The surface in question on the target, a DUF5329 domain-containing protein from Gammaproteobacteria, is largely helical, with strand and loop residues alongside. It mixes hydrophobic side chains with acidic and basic ones, and the binder designed to cover it is a nanobody (VHH). All structures and binding outcomes here come from computation, not measurement.

Target sequence: MKRLIALFSLLVSVSVLADTQDEVDHLIEFVNNTQCQYERNGNIHNGVEATEHIMKKADYYADDIKTAEDFIAYSATKSLMSRKHYKVHCEGQPTIKSSEWLLTELSRYREQAH

Starting nanobody: EVQLVESGGGVVQPGRSLRLSCAASGFTFSGYGMHWVRQAPGKGLEWIGNIYRLFPPQYNPSLKSLVTISRDDSTNTLYLQMNSLRAEDTAIYYCARPYTPDPDSDSTILYWGKGTLVTVSS

The predicted pose of the binder on its target:
Amino acid sequence: MKRLIALFSLLVSVSVLADTQDEVDHLIEFVNNTQCQYERNGNIHNGVEATEHIMKKADYYADDIKTAEDFIAYSATKSLMSRKHYKVHCEGQPTIKSSEWLLTELSRYREQAH
Amino acid sequence: EVQLVESGGGVVQPGRSLRLSCAASGFTFSGYGMHWVRQAPGKGLEWIGNIYRLFPPQYNPSLKSLVTISRDDSTNTLYLQMNSLRAEDTAIYYCARPYTPDPDSDSTILYWGKGTLVTVSS
Repeated sequence: MKRLIALFSLLVSVSVLADTQDEVDHLIEFVNNTQCQYERNGNIHNGVEATEHIMKKADYYADDIKTAEDFIAYSATKSLMSRKHYKVHCEGQPTIKSSEWLLTELSRYREQAH
Repeated sequence: EVQLVESGGGVVQPGRSLRLSCAASGFTFSGYGMHWVRQAPGKGLEWIGNIYRLFPPQYNPSLKSLVTISRDDSTNTLYLQMNSLRAEDTAIYYCARPYTPDPDSDSTILYWGKGTLVTVSS
């Protein structure tokens, strides 16, 4: 009984780490391959430049990131200095916040992964 | 003093593989994302990819199938594995580090190594 509970807890922890890493990898590739424009502090960046910045922030906050939602919150939501939210401009679409853009893709990805 | 020293370049035949190394010193290597960049003769700089400590490597989409970036923080070494080399992969290959670790910096300035020449020739 107690060993089964401990194994269950360990398996859940390993599963959460694997799911989080997989989801973060997906979001990184999603940004890296985007044709949309990424806006930080009024400046426009392509997907490759946006991904570089997001990974820089994520590495800095790595100890605080436990979920894909944490990844988005700490690395791809807003500048801490200016407090300006990052924005995404996709052709033919209204401008949205980077956080909304990535949370939508995360939900889409989770549905495909079942 | 920050030093980035690339090695492993040389002449290699098309279709072969090559692994480049970058020895880093003078800074806390594990605190920085590391990049590979190349410059072919007569061409501009081409970014290959990067790797941060806790996340998978990011690659230039045009090169993703040809390259693998890894790092060993215990030896302060960055690696670039290149496969199925072609004549157009002839270039000087540089490892590079962001100028600042500041996570809110919009700067894209990289500190460069000296480079290592790779020549893909039959």

Residues are numbered sequentially along each chain, not by an antibody scheme. Each mutant is made from the current lead and compared with it. The first lead is the starting nanobody, which cannot be placed on the target with confidence.

## Mutant 1: R53Y

R53Y, in CDR2, is computed to be unfavorable and is not kept. It exchanges a flexible, positive side chain for an aromatic one, but neither version has a reliable pose, so contacts cannot explain the result.

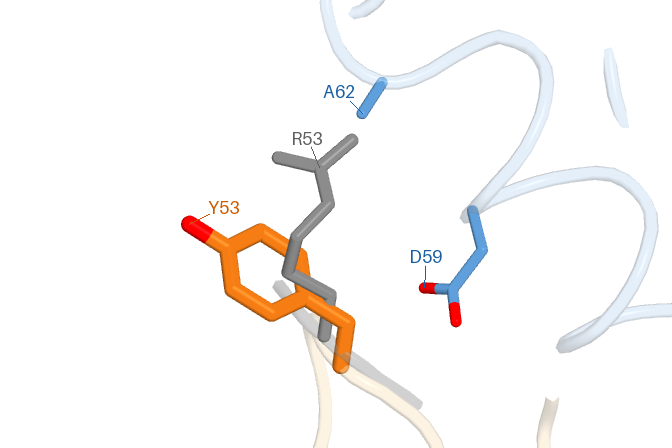
R53Y near target D59 and A62, with the old side chain in gray, the new one in orange and target residues in blue. These views use one predicted model apiece and draw its polar contacts as dashes; the text counts only contacts that most of the models share.

## Mutant 2: P56S

With P56S in CDR2, the modelled interface improves, and this mutant becomes the current lead. The nanobody now has a defined pose, in which its S56 hydrogen-bonds to target D25 through both backbone and side chain. Proline has neither a backbone NH nor a hydroxyl to offer a carboxylate, which may be why serine suits this position.

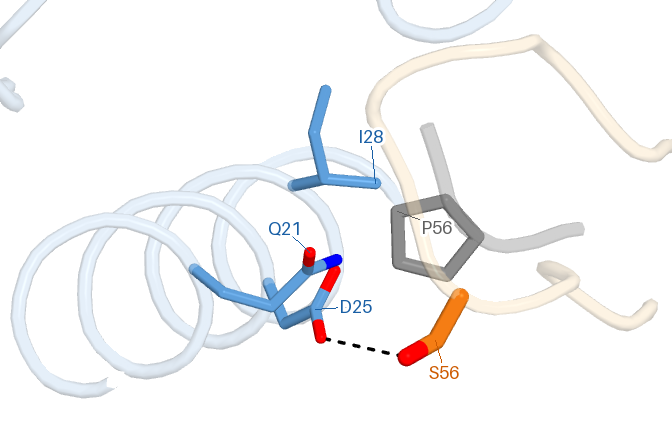
P56S with target Q21, D25 and I28.

## Mutant 3: Y52L/T108Y

Y52L/T108Y is computed to be strongly favorable, and both edits are carried forward. In CDR2, Y52 lies against target M55, K56 and D59, whereas the smaller L52 meets only M55 and D59. In CDR3, T108 has no lasting contact, but Y108 rests on target K56, whose long aliphatic stem suits an aromatic ring.

More of CDR3 also engages: binder T100 packs against target Y60, binder P103 against target Y61, and the backbone of binder D104 hydrogen-bonds to target H53. Handing target K56 from one loop to the other may help CDR3 settle, though this mutant alone cannot divide the credit.

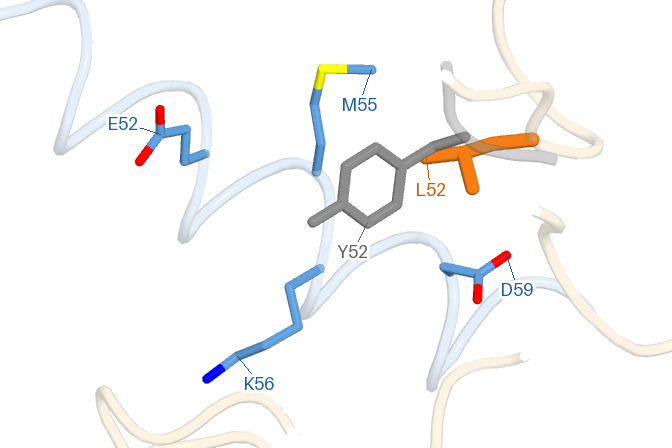
Y52L with target E52, M55, K56 and D59.

## Mutant 4: D102G/D104Y

The CDR3 pair D102G/D104Y makes the modelled interface deteriorate sharply, so the current lead stays. Binder position 102 is marginal either way, grazing target K56 as aspartate and target Y60 as glycine. Binder D104, however, forms a salt bridge with target K57, packs against S79 and L80, and hydrogen-bonds to the backbone of L80 and M81, besides its own backbone bond to H53.

Binder Y104 only packs against target L80 and M81. The salt bridge from binder D106 to target R40 also goes, although binder S56 gains a hydrogen bond to target Q21. Losing the polar network at position 104 is the likelier cause, but the new glycine could also loosen the loop.

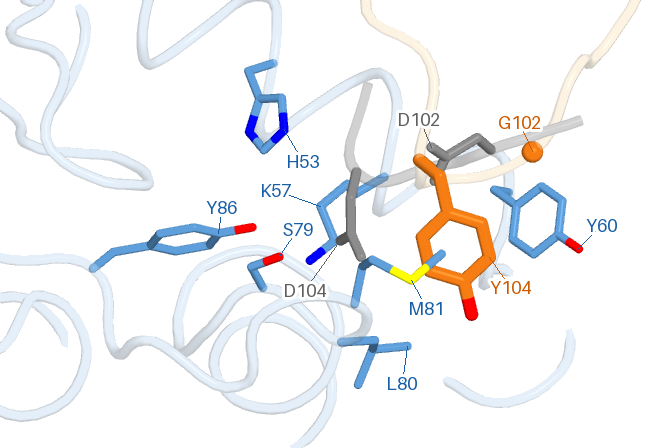
D102G/D104Y with target H53, K57, Y60, S79, L80, M81 and Y86.

## Mutant 5: P98Q

P98Q, at the start of CDR3, is computed to be favorable and joins the current lead. Binder P98 only brushes target D59, and Q98 touches target K56 and D59 just as lightly. Further along the loop, binder P103 gains packing against target K57. The benefit may therefore be indirect, with the removal of a rigid proline letting CDR3 sit better.

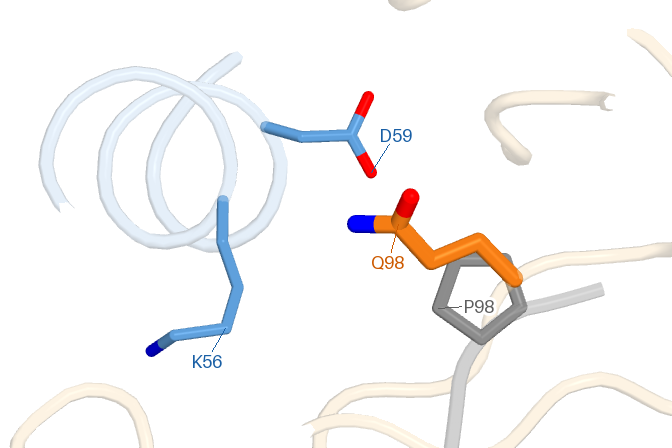
P98Q with target K56 and D59.

## Mutant 6: I109T

I109T leaves the modelled interface essentially unchanged and is not adopted. Neither isoleucine nor the more polar threonine makes a persistent target contact from this CDR3 position.

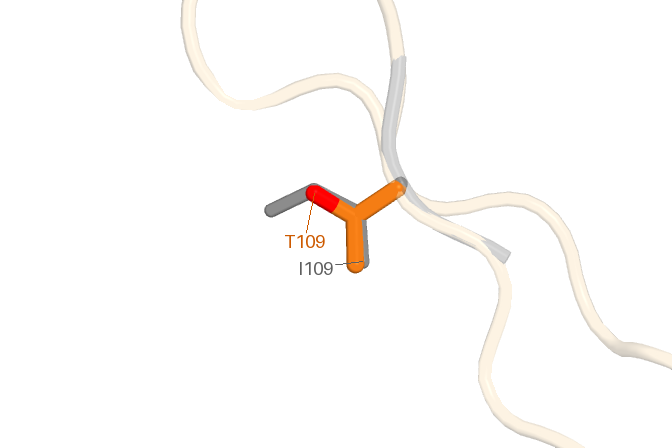
I109T, with no target residue close enough to draw.

## Mutant 7: S105G

S105G, in CDR3, is computed to be about neutral, and the current lead keeps its serine. The backbone of binder S105 hydrogen-bonds to target H53 and K56, while glycine only skims those residues and K57.

Contacts shift elsewhere too. Binder T100 gains packing and a hydrogen bond with target D59, while binder L52 loses its packing there and binder R53 its backbone bond. Binder P103 trades packing against target K57 for a backbone hydrogen bond to target Y61. These gains and losses plausibly cancel.

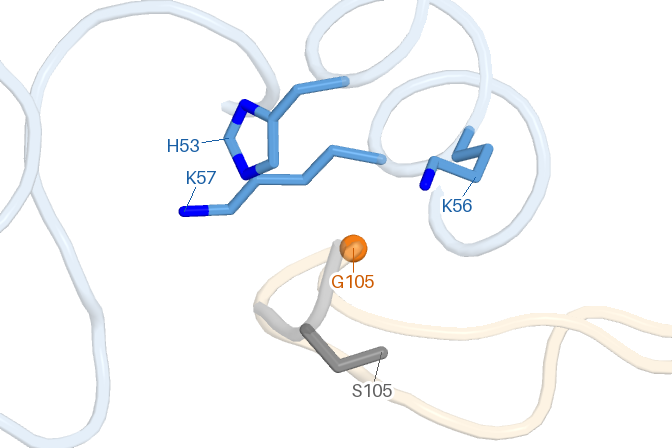
S105G with target H53, K56 and K57, the old binder laid onto the new pose.

## Mutant 8: S30R

S30R, in CDR1, makes no appreciable difference to the modelled interface and is left out. Serine has no stable contact with the target here, and the longer, charged arginine finds none either.

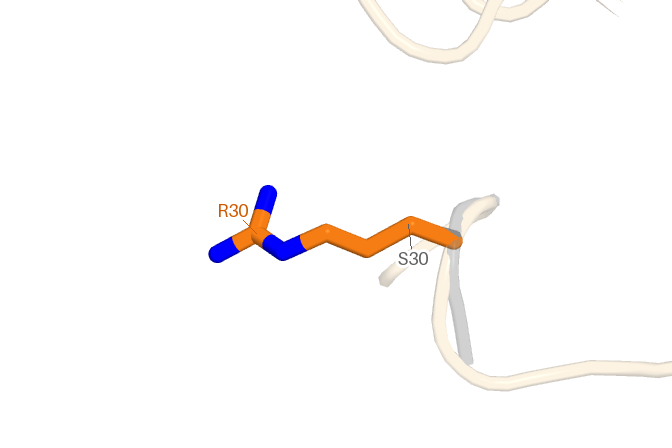
S30R, with no target residue near enough to show.

## Mutant 9: G33K

G33K, also in CDR1, is computed to be strongly unfavorable and is dropped. Binder G33 sits just within reach of target D59, yet with lysine the nanobody no longer has a dependable pose. Although a positive charge beside an aspartate looks attractive, there may be no room for a long side chain.

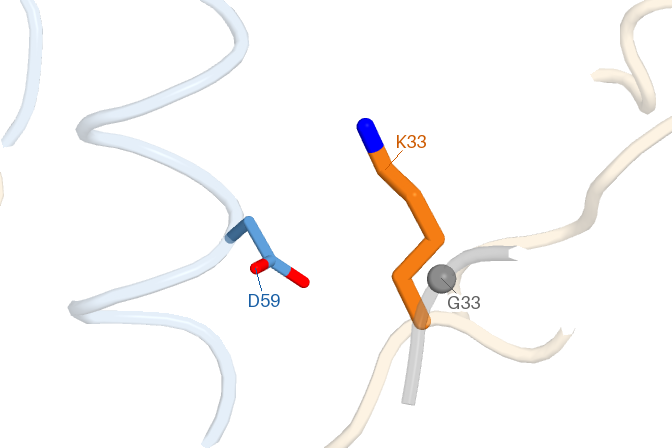
G33K with target D59.

## Mutant 10: L54S

With L54S in CDR2, the modelled interface deteriorates greatly, and leucine stays. Binder L54 nestles against target A58, A62 and I65, whereas serine makes only a glancing contact with target Q21. Binder F55 also loses target I28, and binder S56 loses its backbone bond to target D25, though binder R53 gains a hydrogen bond to the backbone of target Y60. A small polar residue probably cannot cover this hydrophobic patch or hold its neighbours in place.

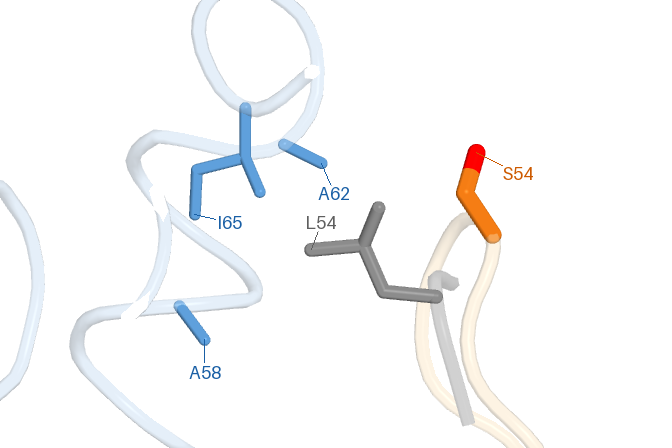
L54S with target A58, A62 and I65.

## Mutant 11: T100D

The CDR3 edit T100D is computed to be unfavorable by a wide margin and is not kept. Binder T100 packs against target K56 and Y60. Aspartate keeps the lysine contact and adds a salt bridge to it, and binder D102 gains a backbone hydrogen bond there as well. However, position 100 loses target Y60, and binder P103 loses target K57. The new polar contacts seem not to repay the lost packing and the cost of desolvating a carboxylate.

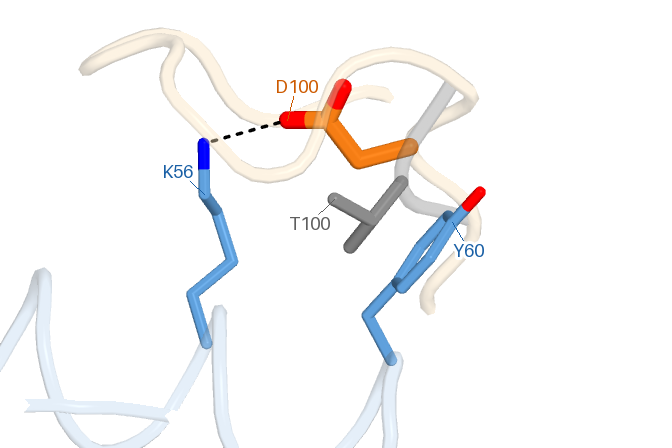
T100D with target K56 and Y60.

## Mutant 12: L52Y

L52Y restores the starting residue, and the modelled interface deteriorates, so leucine remains. Both side chains meet target M55 and D59, and tyrosine adds target K56. Contacts alone do not explain the decline, though the ring may crowd a lysine that CDR3 already engages. This reversal shows that binder L52 helps in its own right in the current lead.

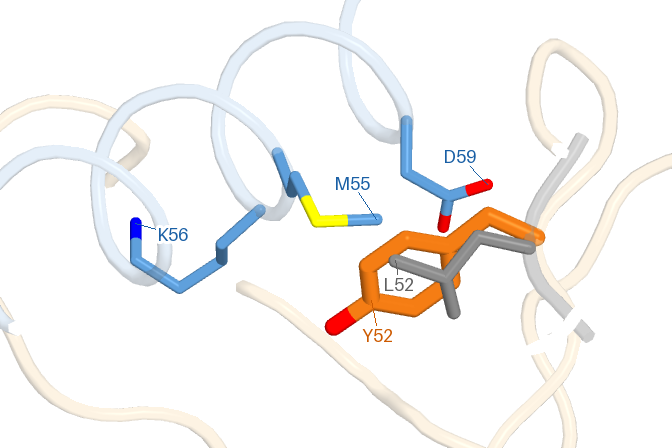
L52Y with target M55, K56 and D59.

## Mutant 13: L54M/D104S

L54M/D104S is computed to be highly unfavorable, and neither edit is retained. Binder M54 still covers target A58, A62 and I65. Binder S104 gives up the aspartate's network with target H53, K57, S79, L80 and M81, keeping only a faint touch on M81, and binder P103 loses target K57. This again points to position 104, although a poorer fit of methionine cannot be excluded.

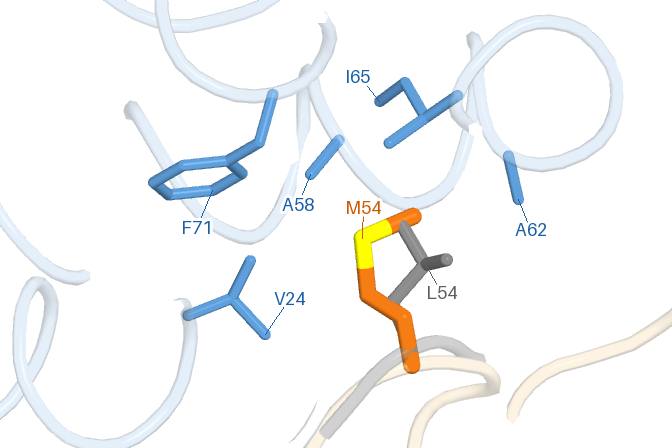
L54M with target V24, A58, A62, I65 and F71.

## Mutant 14: R53S/F55V

Under the CDR2 pair R53S/F55V, the modelled interface deteriorates severely, and the current lead stands. In the lead, binder R53 forms salt bridges with target D59 and D63, hydrogen-bonds with D59 and lies against A62. Binder F55 packs among target V24, I28, M55, A58 and F71. With both side chains shortened, no reliable pose remains. The loss of charge pairing, of hydrophobic bulk or of both could be responsible.

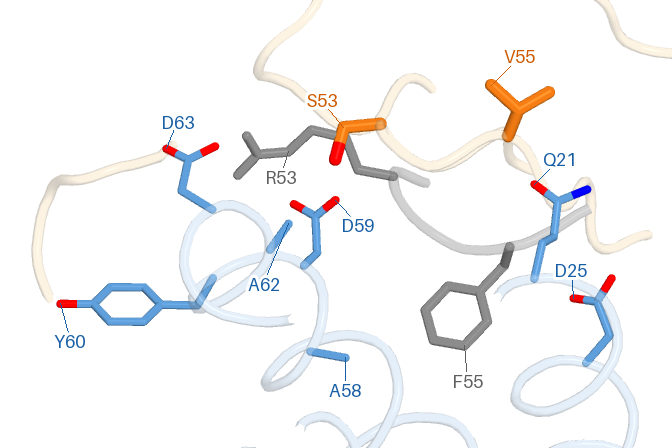
R53S/F55V laid onto the earlier design's pose, with target Q21, D25, A58, D59, Y60, A62 and D63.

## Mutant 15: Q58L

Q58L, in CDR2, is computed to be very unfavorable and is discarded. Glutamine and leucine both rest against target M55, so the contacts do not account for the result.

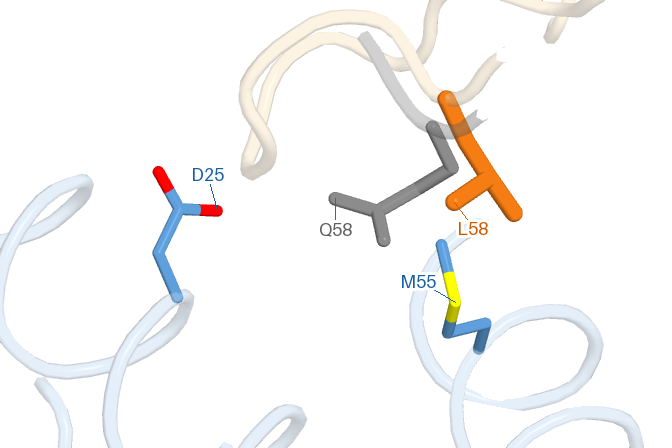
Q58L with target D25 and M55.

## Mutant 16: F55Y

F55Y adds a single hydroxyl to CDR2, and the modelled interface deteriorates steeply. Phenylalanine is kept. Binder Y55 still meets target V24, I28 and M55 but loses A58 and F71, and binder L52 loses its packing against target M55. The hydroxyl is probably hard to bury in this nonpolar pocket and displaces the ring.

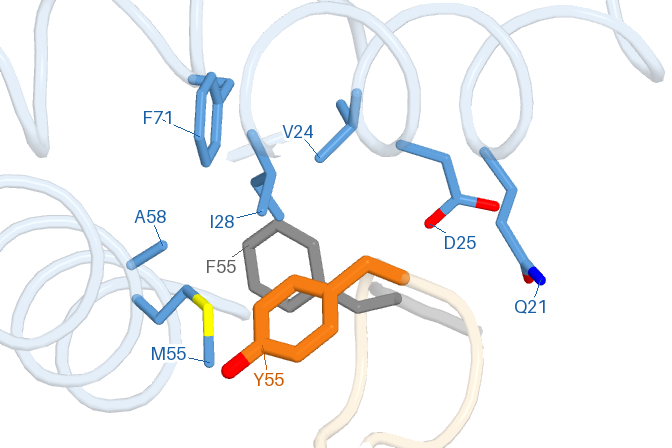
F55Y with target Q21, V24, D25, I28, M55, A58 and F71.

## Mutant 17: G33D/Q58W

G33D/Q58W is computed to be strongly unfavorable and is not carried forward. In the current lead, binder G33 lightly touches target D59 and binder Q58 packs against target M55, but the mutant cannot be placed with confidence. Aspartate may crowd or repel target D59, and tryptophan may be too bulky. Both positions also fare badly with other single edits, so either could be the cause.

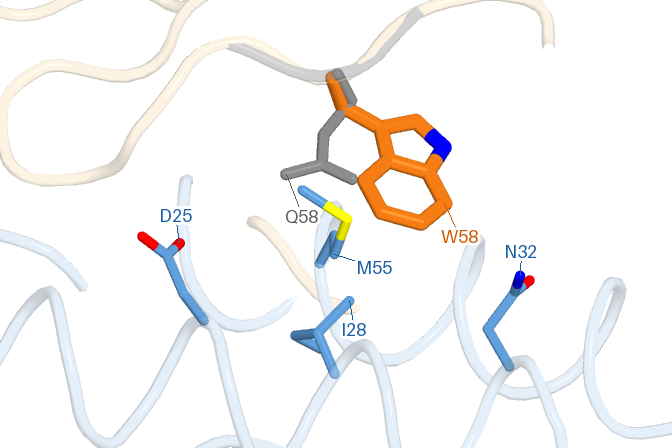
Q58W laid onto the earlier design's pose, with target D25, I28, N32 and M55.

## The resulting design

The best design overall is mutant 5, which carries Y52L/P56S/P98Q/T108Y. Its modelled interface is greatly improved over the start and is predicted with confidence.

Final nanobody: EVQLVESGGGVVQPGRSLRLSCAASGFTFSGYGMHWVRQAPGKGLEWIGNILRLFSPQYNPSLKSLVTISRDDSTNTLYLQMNSLRAEDTAIYYCARQYTPDPDSDSYILYWGKGTLVTVSS

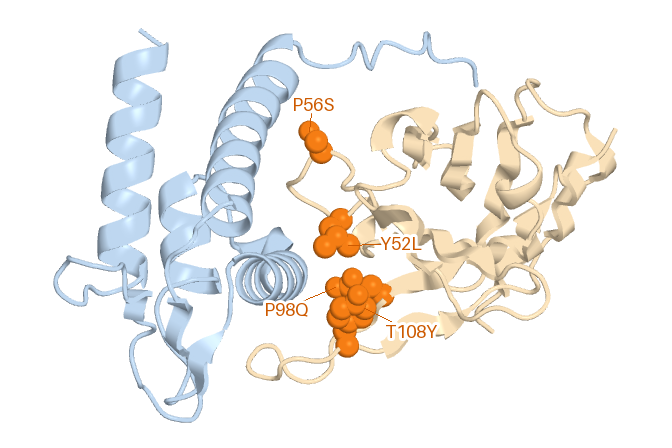
The whole final complex, with the target in pale blue, the binder in pale orange and side chains that differ from the start as orange spheres.

## What this target wants from a binder

The predictions favor a hydrophobic centre in CDR2: phenylalanine at binder position 55 for the pocket of target V24, I28, M55, A58 and F71, leucine at 54 for target A58, A62 and I65, and leucine over tyrosine at 52. Polar residues border it, with binder R53 pairing with target D59 and D63, binder S56 hydrogen-bonding to target Q21 and D25, and binder Q58 lying on target M55.

In CDR3, they favor glutamine over proline at 98, with T100, P103 and Y108 together packing along target K56, K57, Y60 and Y61. Binder D104 appears to anchor the loop to target K57 and the S79 to M81 segment, although it is never edited alone, and binder D106 pairs with target R40.

The predictions argue against charged side chains in place of binder G33, serine at 54, tyrosine at 55, leucine at 58 and aspartate at 100, while the edits tried at 30, 105 and 109 make little difference. On this surface, an added charge or hydroxyl is not expected to help if it disturbs the existing packing.